Interviewer: The target is glutaredoxin 1 from Faunimonas pinastri: MANFRVYGFETCPFCKRALNMLLLDGATIDYVKLPTLEERTAWMDERGFVDGDRTFPKVYLVDKEQEVLIGGSDALELYLHTQRAIDEQIAA

The starting design is an antibody Fv: VH: EVQLQQFGAELVKPGASVKISCKASGYTFTNYLMDWVKQSHGKSLEWIGDINPSKSLSVYNQKFKGKATLTVDKSSSTAYMELRSLTSEDTAIYYCARYQFGTLAHWGQGTSVTVSS VL: DIVMTQSPSSLSVSAGEKVTMSCKSSQSLSNDFGAFDYWAWYQQKPGQPPKLLISGDADQLSGVPDRFTGSGSGTDFTLTISSVQAEDLAVYYCQNYYKFRYTFGAGTKLELK

Co-folded model of the target and the binder:
């Protein structure tokens, strides 16, 4: 069902945190690695990220062929928390 | 820099309710989850629940559903916890703590709630 | 619910000694995407709130002496103090984090002989 795409690299601690949260949530993950600084810089330029937003990971919700940006690991955590809180309210 | 201010003590009767506060400063209040933790005298820590201040949505420890209600006032950067139907088992120190990266890195000084028989 | 079993419940040691305390969780905390471990250790001195010392996904925090080290994977993790100082007298709590929920160990009280 819900599909997520994570752009990041193997030595990125916040990328690992994002992947861990998604795995524990039972999500389907598409992990796209950008291993070199050149690749990461080019990717950020292509996507138009500037200044403080030039960070990894970048986590997207994937719906059909479209990506909807959630953000980094902290934004993902709040997104997942919101889903969990809503589910608990409905079940109550 | 990051500060969570709690008041020190509440003495309450069984069956009553109490609402305790946690005023945050030194950071953007709505960007971080706020957690609440119970510590009974001489005992370990128990997680009560958390709240997303931006959305006023909470996740509770099942033990505390129906006992605790978490709210926020965004305009004053203050988090609240209401404990209802108090019994002697609710006598404890209650901490607010700011969530960050799977940990609680910033803690208030705690509010001591004493439920006298 | 995850159960955290912390041992020993208390330690009495001389200044300068090395101490190790441990926690065991009822569920594994490791995964295939990396070494992100969902554990932390807190120090609590009398009359004070707990203080975060160390966690599995971060290096030693600012203001925490080098003598504190943590390690662990799966269900087992430890806190080591390489040379105990008088100011280390406290209760130490381990913690896990799993699906937005926390569980704390019962604590290890460190006393100086």
């Amino acid at each position: 069902m819900a599909n997520f795409r994570v752009y990041g690299f193997e030595t990125c601690p916040f990328c690992k945190r994002a992947l861990n949260m998604l795995l524990l949530d039972g999500a389907t993950i598409d992990y796209v690695k950008l291993p070199t600084l050149e690749e990461r810089t080019a990717w950020m330029d292509e996507r138009g990220f500037v200044d403080g937003d030039r960070t990894f990971p970048k986590v997207y919700l994937v719906d059909k062929e479209q990506e909807v940006l959630i953000g980094g690991s902290d934004a993902l955590e709040l997104y997942l928390h919101t889903q969990r809180a809503i589910d608990e309210q409905i079940a109550a | 820099e990051v500060q969570l201010q709690q008041f020190g003590a509440e003495l309450v009767k069984p069956g009553a309710s109490v609402k305790i506060s946690c005023k945050a400063s030194g950071y953007t209040f709505t960007n971080y989850l706020m957690d609440w933790v119970k510590q009974s005298h001489g005992k370990s820590l128990e997680w009560i629940g958390d709240i997303n201040p931006s959305k006023s949505l909470s996740v509770y420890n099942q033990k505390f559903k129906g006992k605790a209600t978490l709210t926020v006032d965004k305009s004053s950067s203050t988090a609240y916890m209401e404990l209802r139907s108090l019994t002697s088992e609710d006598t404890a120190i209650y901490y607010c703590a700011r969530y960050q990266f799977g940990t609680l890195a910033h803690w208030g000084q705690g509010t001591s709630v004493t439920v006298s028989s | 619910d995850i159960v955290m079993t912390q041992s020993p419940s208390s330690l009495s040691v001389s200044a300068g000694e090395k101490v190790t305390m441990s926690c065991k969780s009822s569920q594994s905390l490791s995964n295939d995407f990396g070494a992100f471990d969902y554990w932390a250790w807190y120090q609590q001195k009398p009359g004070q709130p707990p203080k975060l010392l160390i966690s599995g996904d971060a290096d030693q925090l600012s203001g925490v002496p080098d003598r504190f080290t943590g390690s662990g994977s799966g269900t087992d993790f430890t806190l080591t103090i390489s040379s105990v100082q008088a100011e280390d007298l406290a209760v130490y709590y381990c913690q896990n984090y799993y699906k937005f929920r926390y569980t704390f160990g019962a604590g290890t009280k460190l006393e100086l002989k």

How does it sit on the target?

Designer: It lies across a largely helical surface. Every structure and outcome here comes from a structural model, so each is a likely prediction that no measurement has verified. Numbering is sequential along each chain; binder residues carry VH or VL, and unlabelled residues are the target's.

VH L33, VH D50, VH V59 and VL F100 surround target H81, and VL R101 forms a salt bridge with E88. The first VL loop covers N20, L23 and L24, while VH F101 rests against F14 and R17, and VL D57 pairs with R17.

Interviewer: What does VH L57→V/S58→Y do?

Designer: Predicted binding is reduced. In the second VH loop, the valine keeps the leucine's contact with T82 and adds A85, while the tyrosine, like the serine, only grazes the target. These contacts don't explain the loss.

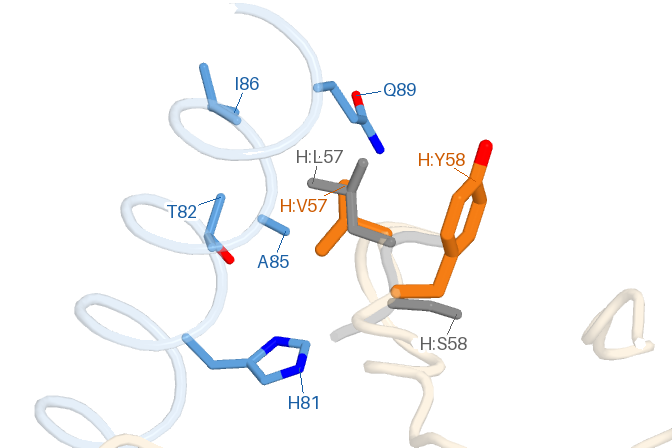
VH L57→V/S58→Y near target H81, T82 and A85, with old side chains gray, new ones orange and target residues blue. Only one of the repeated predictions is pictured each time, with dashes for its possible hydrogen bonds; the text follows the consensus of the predictions, so the two can differ.

Interviewer: And VH T103→E/VL Y97→V?

Designer: The modelled interface improves, and this mutant becomes the parent sequence. Neither third-loop position holds a steady target contact before or after, so the effect may be indirect. VL A35 gains contact with L24 and the VL F36 backbone hydrogen-bonds to N20, while VH Y99 and VL N31 lose hydrogen bonds.

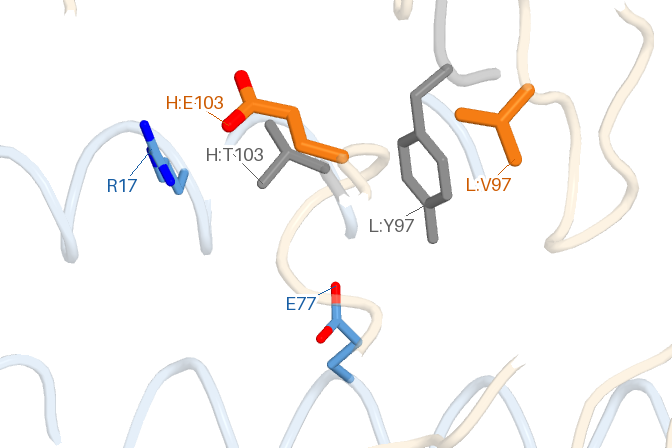
VH T103→E/VL Y97→V with target R17 and E77.

Interviewer: What about VH K55→P/VL G34→F?

Designer: It is predicted to impair binding. The phenylalanine reaches K16 and L19, which the glycine does not, but the proline largely gives up the lysine's contact with T82, and VH L57 loses T82 too. Both mutations also restrict the backbone, which may distort their loops.

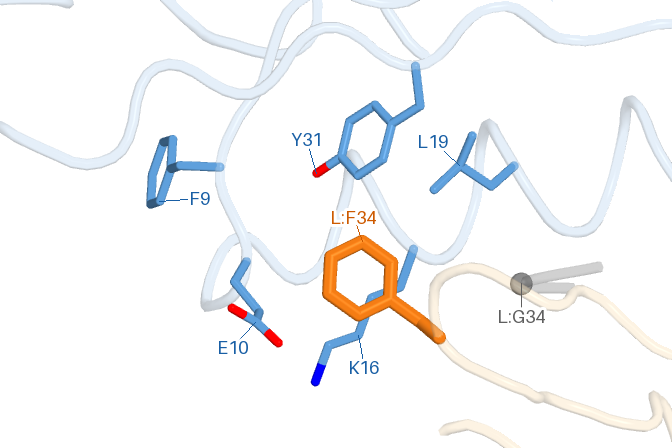
VL G34→F near target K16 and L19, with the old binder laid onto the new pose.

Interviewer: How does VH Q100→R/VL A58→G fare?

Designer: Predicted binding is improved, and both mutations join the parent sequence. In the third VH loop, glutamine only brushes E77, whereas arginine lies against F14 and forms a salt bridge with D74. Its long, positively charged side chain suits an aromatic ring beside an acid. VL position 58 has no lasting contact either way, though its contribution cannot be separated.

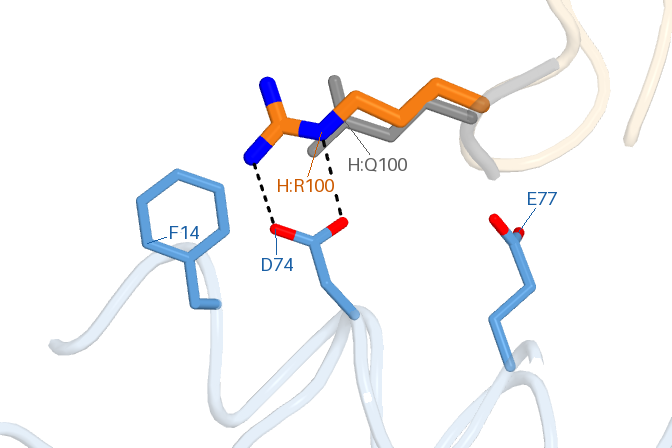
VH Q100→R with target F14, D74 and E77.

Interviewer: What happens with VH N52→L/S58→R?

Designer: The modelled interface deteriorates sharply. VH N52 hydrogen-bonds to T82 in the parent sequence, which leucine's side chain cannot do, and the new arginine only skims A85. VH L33 also slips off L78, and VH R100 off F14.

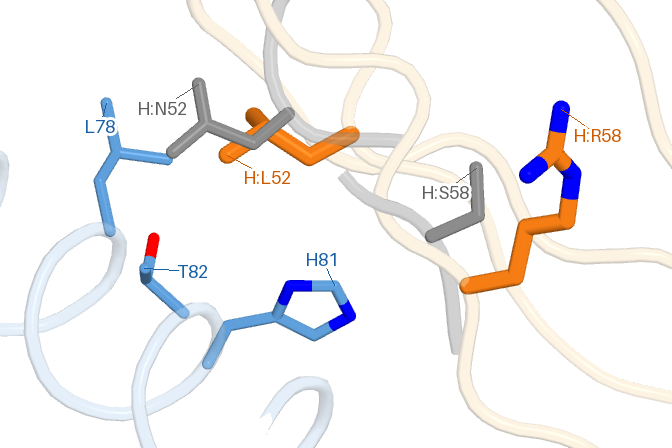
VH N52→L/S58→R with target L78, H81 and T82.

Interviewer: And VH A105→D/VL F36→L?

Designer: Predicted binding is greatly reduced. The leucine still meets N20 but lacks the phenylalanine's backbone hydrogen bond to it, and VH F101 no longer presses against E77. VH position 105 has no steady contact as either residue, so the aspartate could be acting through loop shape.

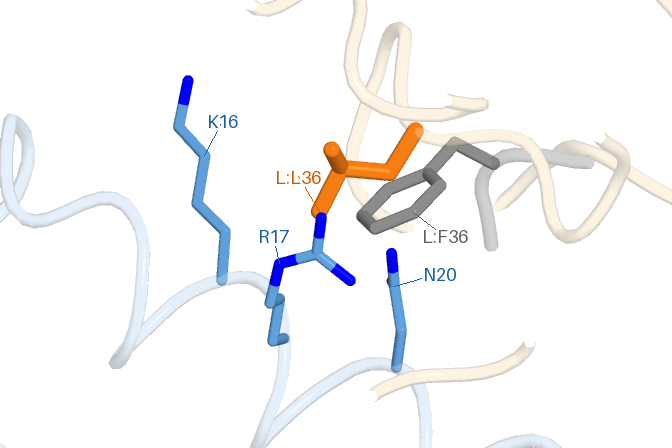
VL F36→L with target K16, R17 and N20.

Interviewer: What does VH D50→T/N52→W do?

Designer: This pair is predicted to impair binding. Hydrogen bonds to H81 and T82 give way to simple packing, threonine against H81 and tryptophan against L78. Despite a new backbone bond from VH L57 to H81, this patch seems to prefer its original polar partners.

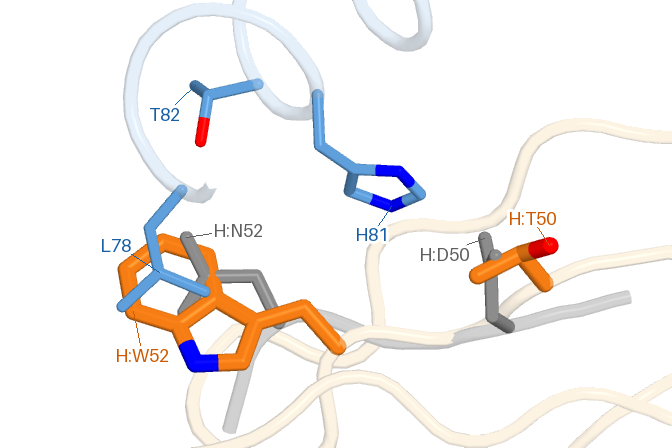
VH D50→T/N52→W with target L78, H81 and T82.

Interviewer: How about VH R100→N/VL D57→N?

Designer: The modelled interface deteriorates markedly. The neutral asparagines lose the salt bridges to D74 and R17 respectively, and the arginine's contact with F14 goes too. That suggests charge pairing matters here, without showing which bridge matters more.

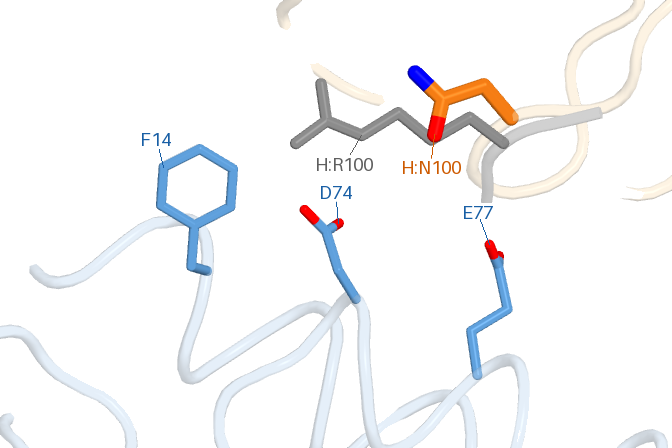
VH R100→N with target F14, D74 and E77.

Interviewer: And VH L33→R/N52→S?

Designer: Predicted binding is severely reduced. The mutant cannot be placed reliably, so its contacts are unknown. In the parent sequence, VH L33 in the first loop lies against L78 and H81, and VH N52 bonds to T82. A long, charged side chain plausibly fits poorly beside hydrophobic L78.

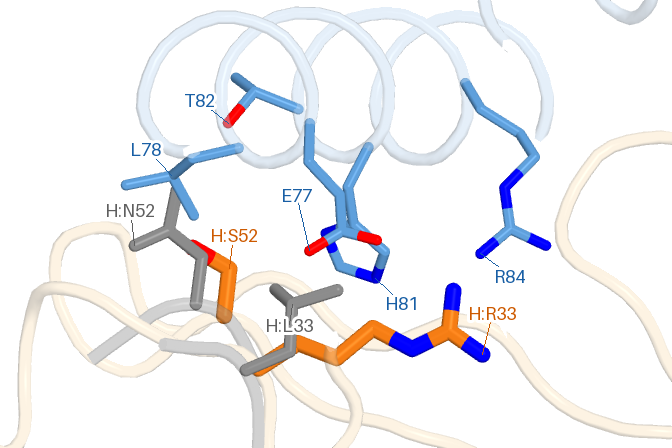
VH L33→R/N52→S with target L78, H81 and T82.

Interviewer: What comes of VH F101→D/G102→N?

Designer: It is predicted to impair binding strongly. The phenylalanine nestles among F14, R17, M21, S73, D74 and E77. Aspartate gains a salt bridge to R17 but abandons most of that packing and brings its negative charge near E77, probably a poor exchange. The asparagine, like the glycine, hardly reaches E77.

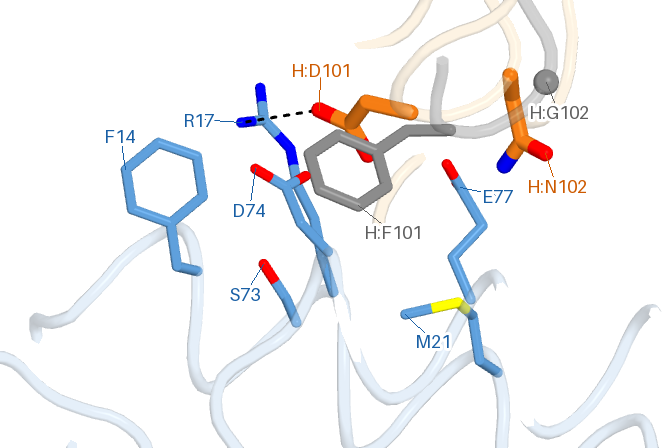
VH F101→D/G102→N with target F14, R17, M21 and E77.

Interviewer: What about VH Y99→H/VL F36→W?

Designer: Predicted binding is essentially unchanged. Histidine hydrogen-bonds to E77 where tyrosine leans on it, and tryptophan keeps the backbone bond to N20 without the packing. VH E103 gains a salt bridge to R17, but other packing around E77 is lost. The changes seem to cancel, and the parent sequence stays.

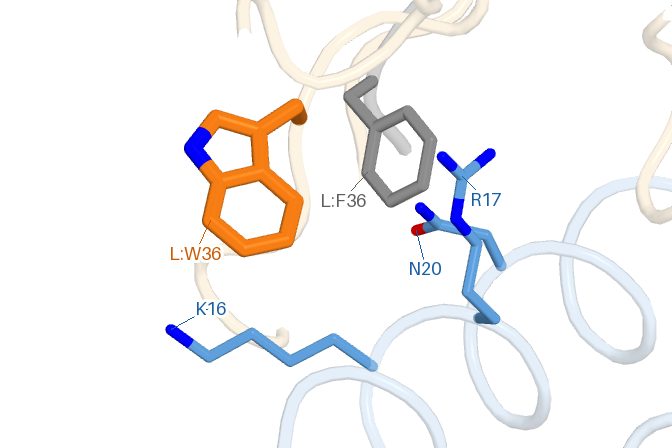
VL F36→W with target K16, R17 and N20.

Interviewer: And VH N31→H/F101→Y?

Designer: The modelled interface is about as good as before, so neither mutation is kept. Tyrosine preserves most of the ring's contacts and adds hydrogen bonds to S73 and D74, perhaps only repaying the cost of taking its hydroxyl out of water. VH position 31 remains at the fringe of L78.

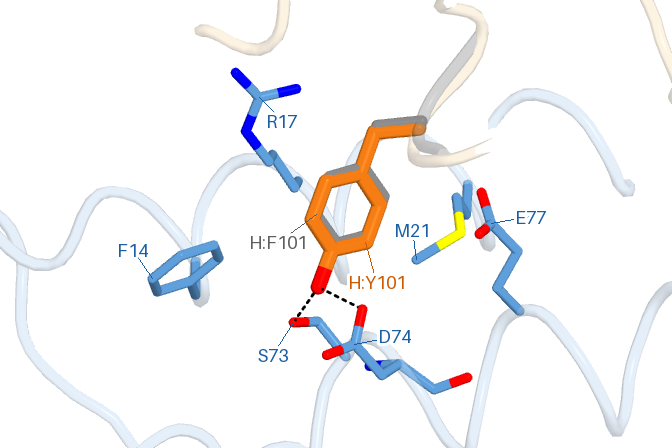
VH F101→Y with target F14, M21, S73 and D74.

Interviewer: How does VH L57→F/R100→S fare?

Designer: Predicted binding is much reduced. Phenylalanine adds T82 and A85 to the leucine's contact with I86, but serine holds neither F14 nor D74. As with asparagine there, losing the arginine is the likely cost.

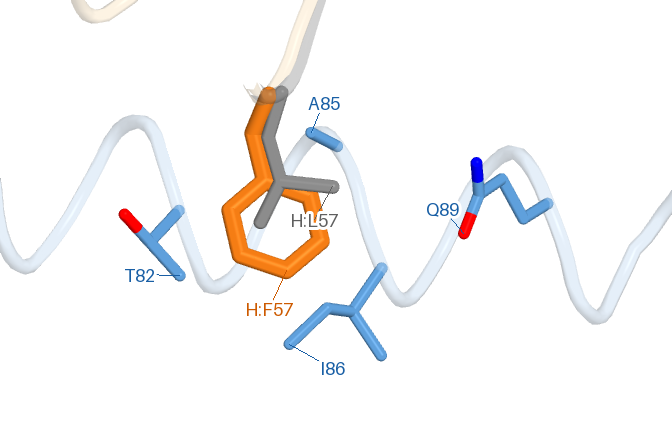
VH L57→F with target T82, A85 and I86.

Interviewer: What does VH L33→Y/VL Y98→F do?

Designer: The modelled interface deteriorates substantially. The new tyrosine retains L78 and H81 and even hydrogen-bonds to T82, while VL position 98 only grazes L24 either way. However, VH V59 loses H81, VH R100 loses F14 and VL F100 loses E77, so the bulkier residue may shift the binder.

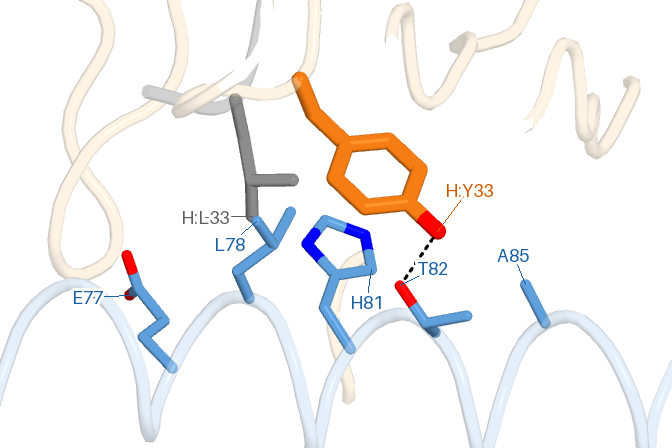
VH L33→Y with target L78, H81 and T82.

Interviewer: And VH R100→E/F101→I?

Designer: This is predicted to impair binding severely. No dependable arrangement emerges, so I can only reason from the parent sequence. Glutamate would put an acid opposite D74, and isoleucine removes the flat ring lying among F14, R17 and M21.

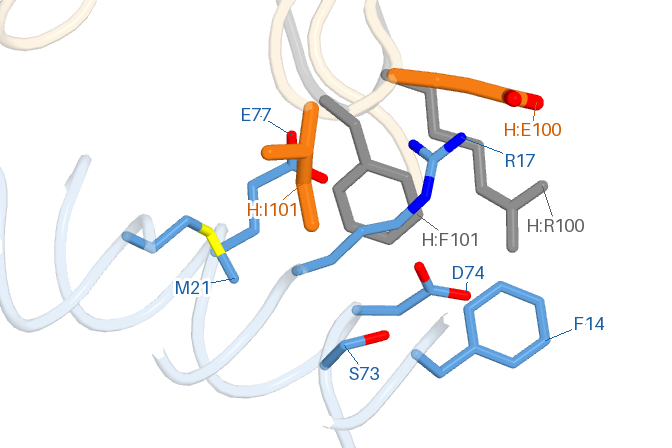
VH R100→E/F101→I with target F14, R17, M21 and D74.

Interviewer: What happens with VL A35→V/K99→N?

Designer: It is predicted to improve binding and becomes the parent sequence. In the first VL loop, valine meets K16 and N20 where alanine touches L24. In the third, asparagine takes up L24 in place of the lysine's contact with R84, possibly easing repulsion between positive charges. VH E103 also gains a salt bridge to R17. Either mutation, or both, could be responsible.

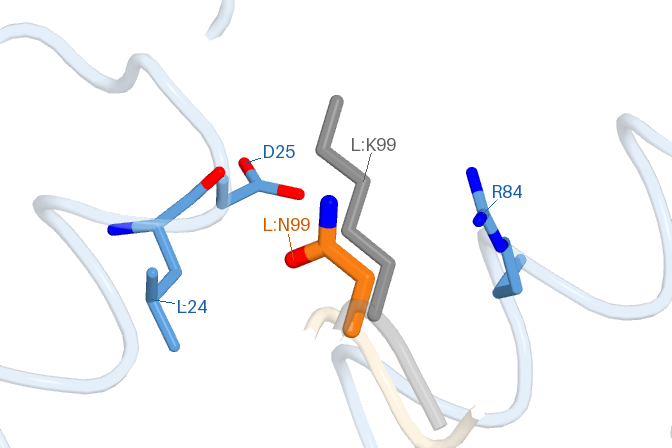
VL K99→N with target L24, D25 and R84.

Interviewer: How about VH L57→Q/F101→R?

Designer: Predicted binding is sharply reduced. Glutamine hydrogen-bonds to Q89 where leucine only skims the helix. Arginine pairs with D74, but loses the ring's contacts with M21 and S73 and sits close to positively charged R17. That repulsion may be why R17 loses its salt bridges to VH E103 and VL D57.

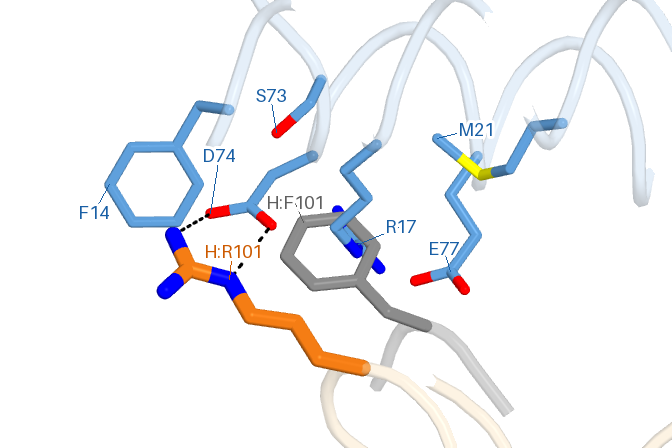
VH F101→R with target F14, R17, M21 and D74.

Interviewer: And VH V59→Y/E103→S?

Designer: The modelled interface deteriorates greatly. Tyrosine keeps R84 and A85 but trades the valine's contact with H81 for E88, and serine loses the glutamate's salt bridge to R17. A new bridge from VL D59 to R17 apparently cannot compensate.

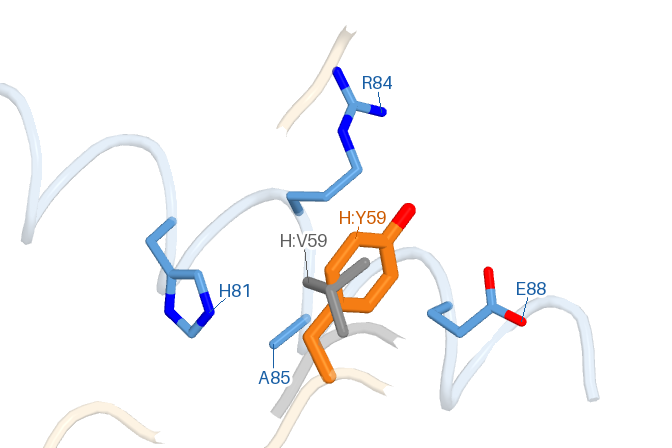
VH V59→Y with target H81, R84, A85 and E88.

Interviewer: Which design is best overall?

Designer: The one carrying VH Q100→R/T103→E and VL A35→V/A58→G/Y97→V/K99→N. Its predicted binding is greatly improved over the start, and its interface is modelled with confidence. Its sequence is: VH: EVQLQQFGAELVKPGASVKISCKASGYTFTNYLMDWVKQSHGKSLEWIGDINPSKSLSVYNQKFKGKATLTVDKSSSTAYMELRSLTSEDTAIYYCARYRFGELAHWGQGTSVTVSS VL: DIVMTQSPSSLSVSAGEKVTMSCKSSQSLSNDFGVFDYWAWYQQKPGQPPKLLISGDGDQLSGVPDRFTGSGSGTDFTLTISSVQAEDLAVYYCQNVYNFRYTFGAGTKLELK

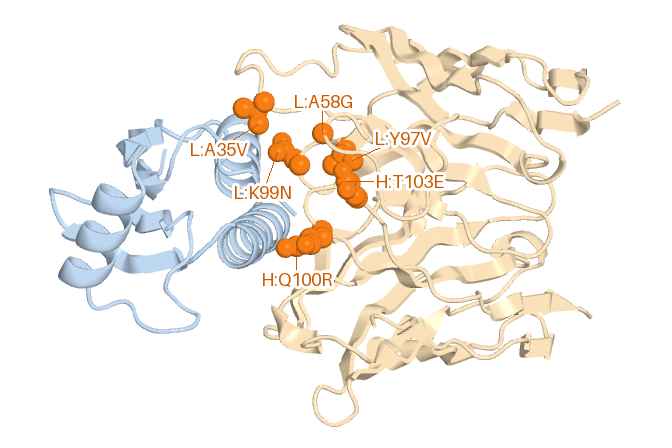
The whole final complex, with the target pale blue, the binder pale orange and side chains that differ from the start as orange spheres.

Interviewer: What does this target want from a binder?

Designer: Since the mutations come in pairs, single-position preferences are inferences. The predictions favor arginine at VH 100 for F14 and D74, phenylalanine or tyrosine at VH 101 among F14, R17 and M21, and acids at VH 103 and VL 57 for R17. Around L78, H81 and T82, they favor modest hydrophobic side chains at VH 33 and VH 59, with aspartate at VH 50 and asparagine at VH 52 as polar partners. Along K16, N20 and L24, they favor an aromatic residue at VL 36, and valine at VL 35 together with asparagine at VL 99.

They argue against shortening VH R100 or reversing its charge, putting either charge at VH 101, and crowding H81 with larger side chains. An added contact at the edge seldom makes up for losing these central ones.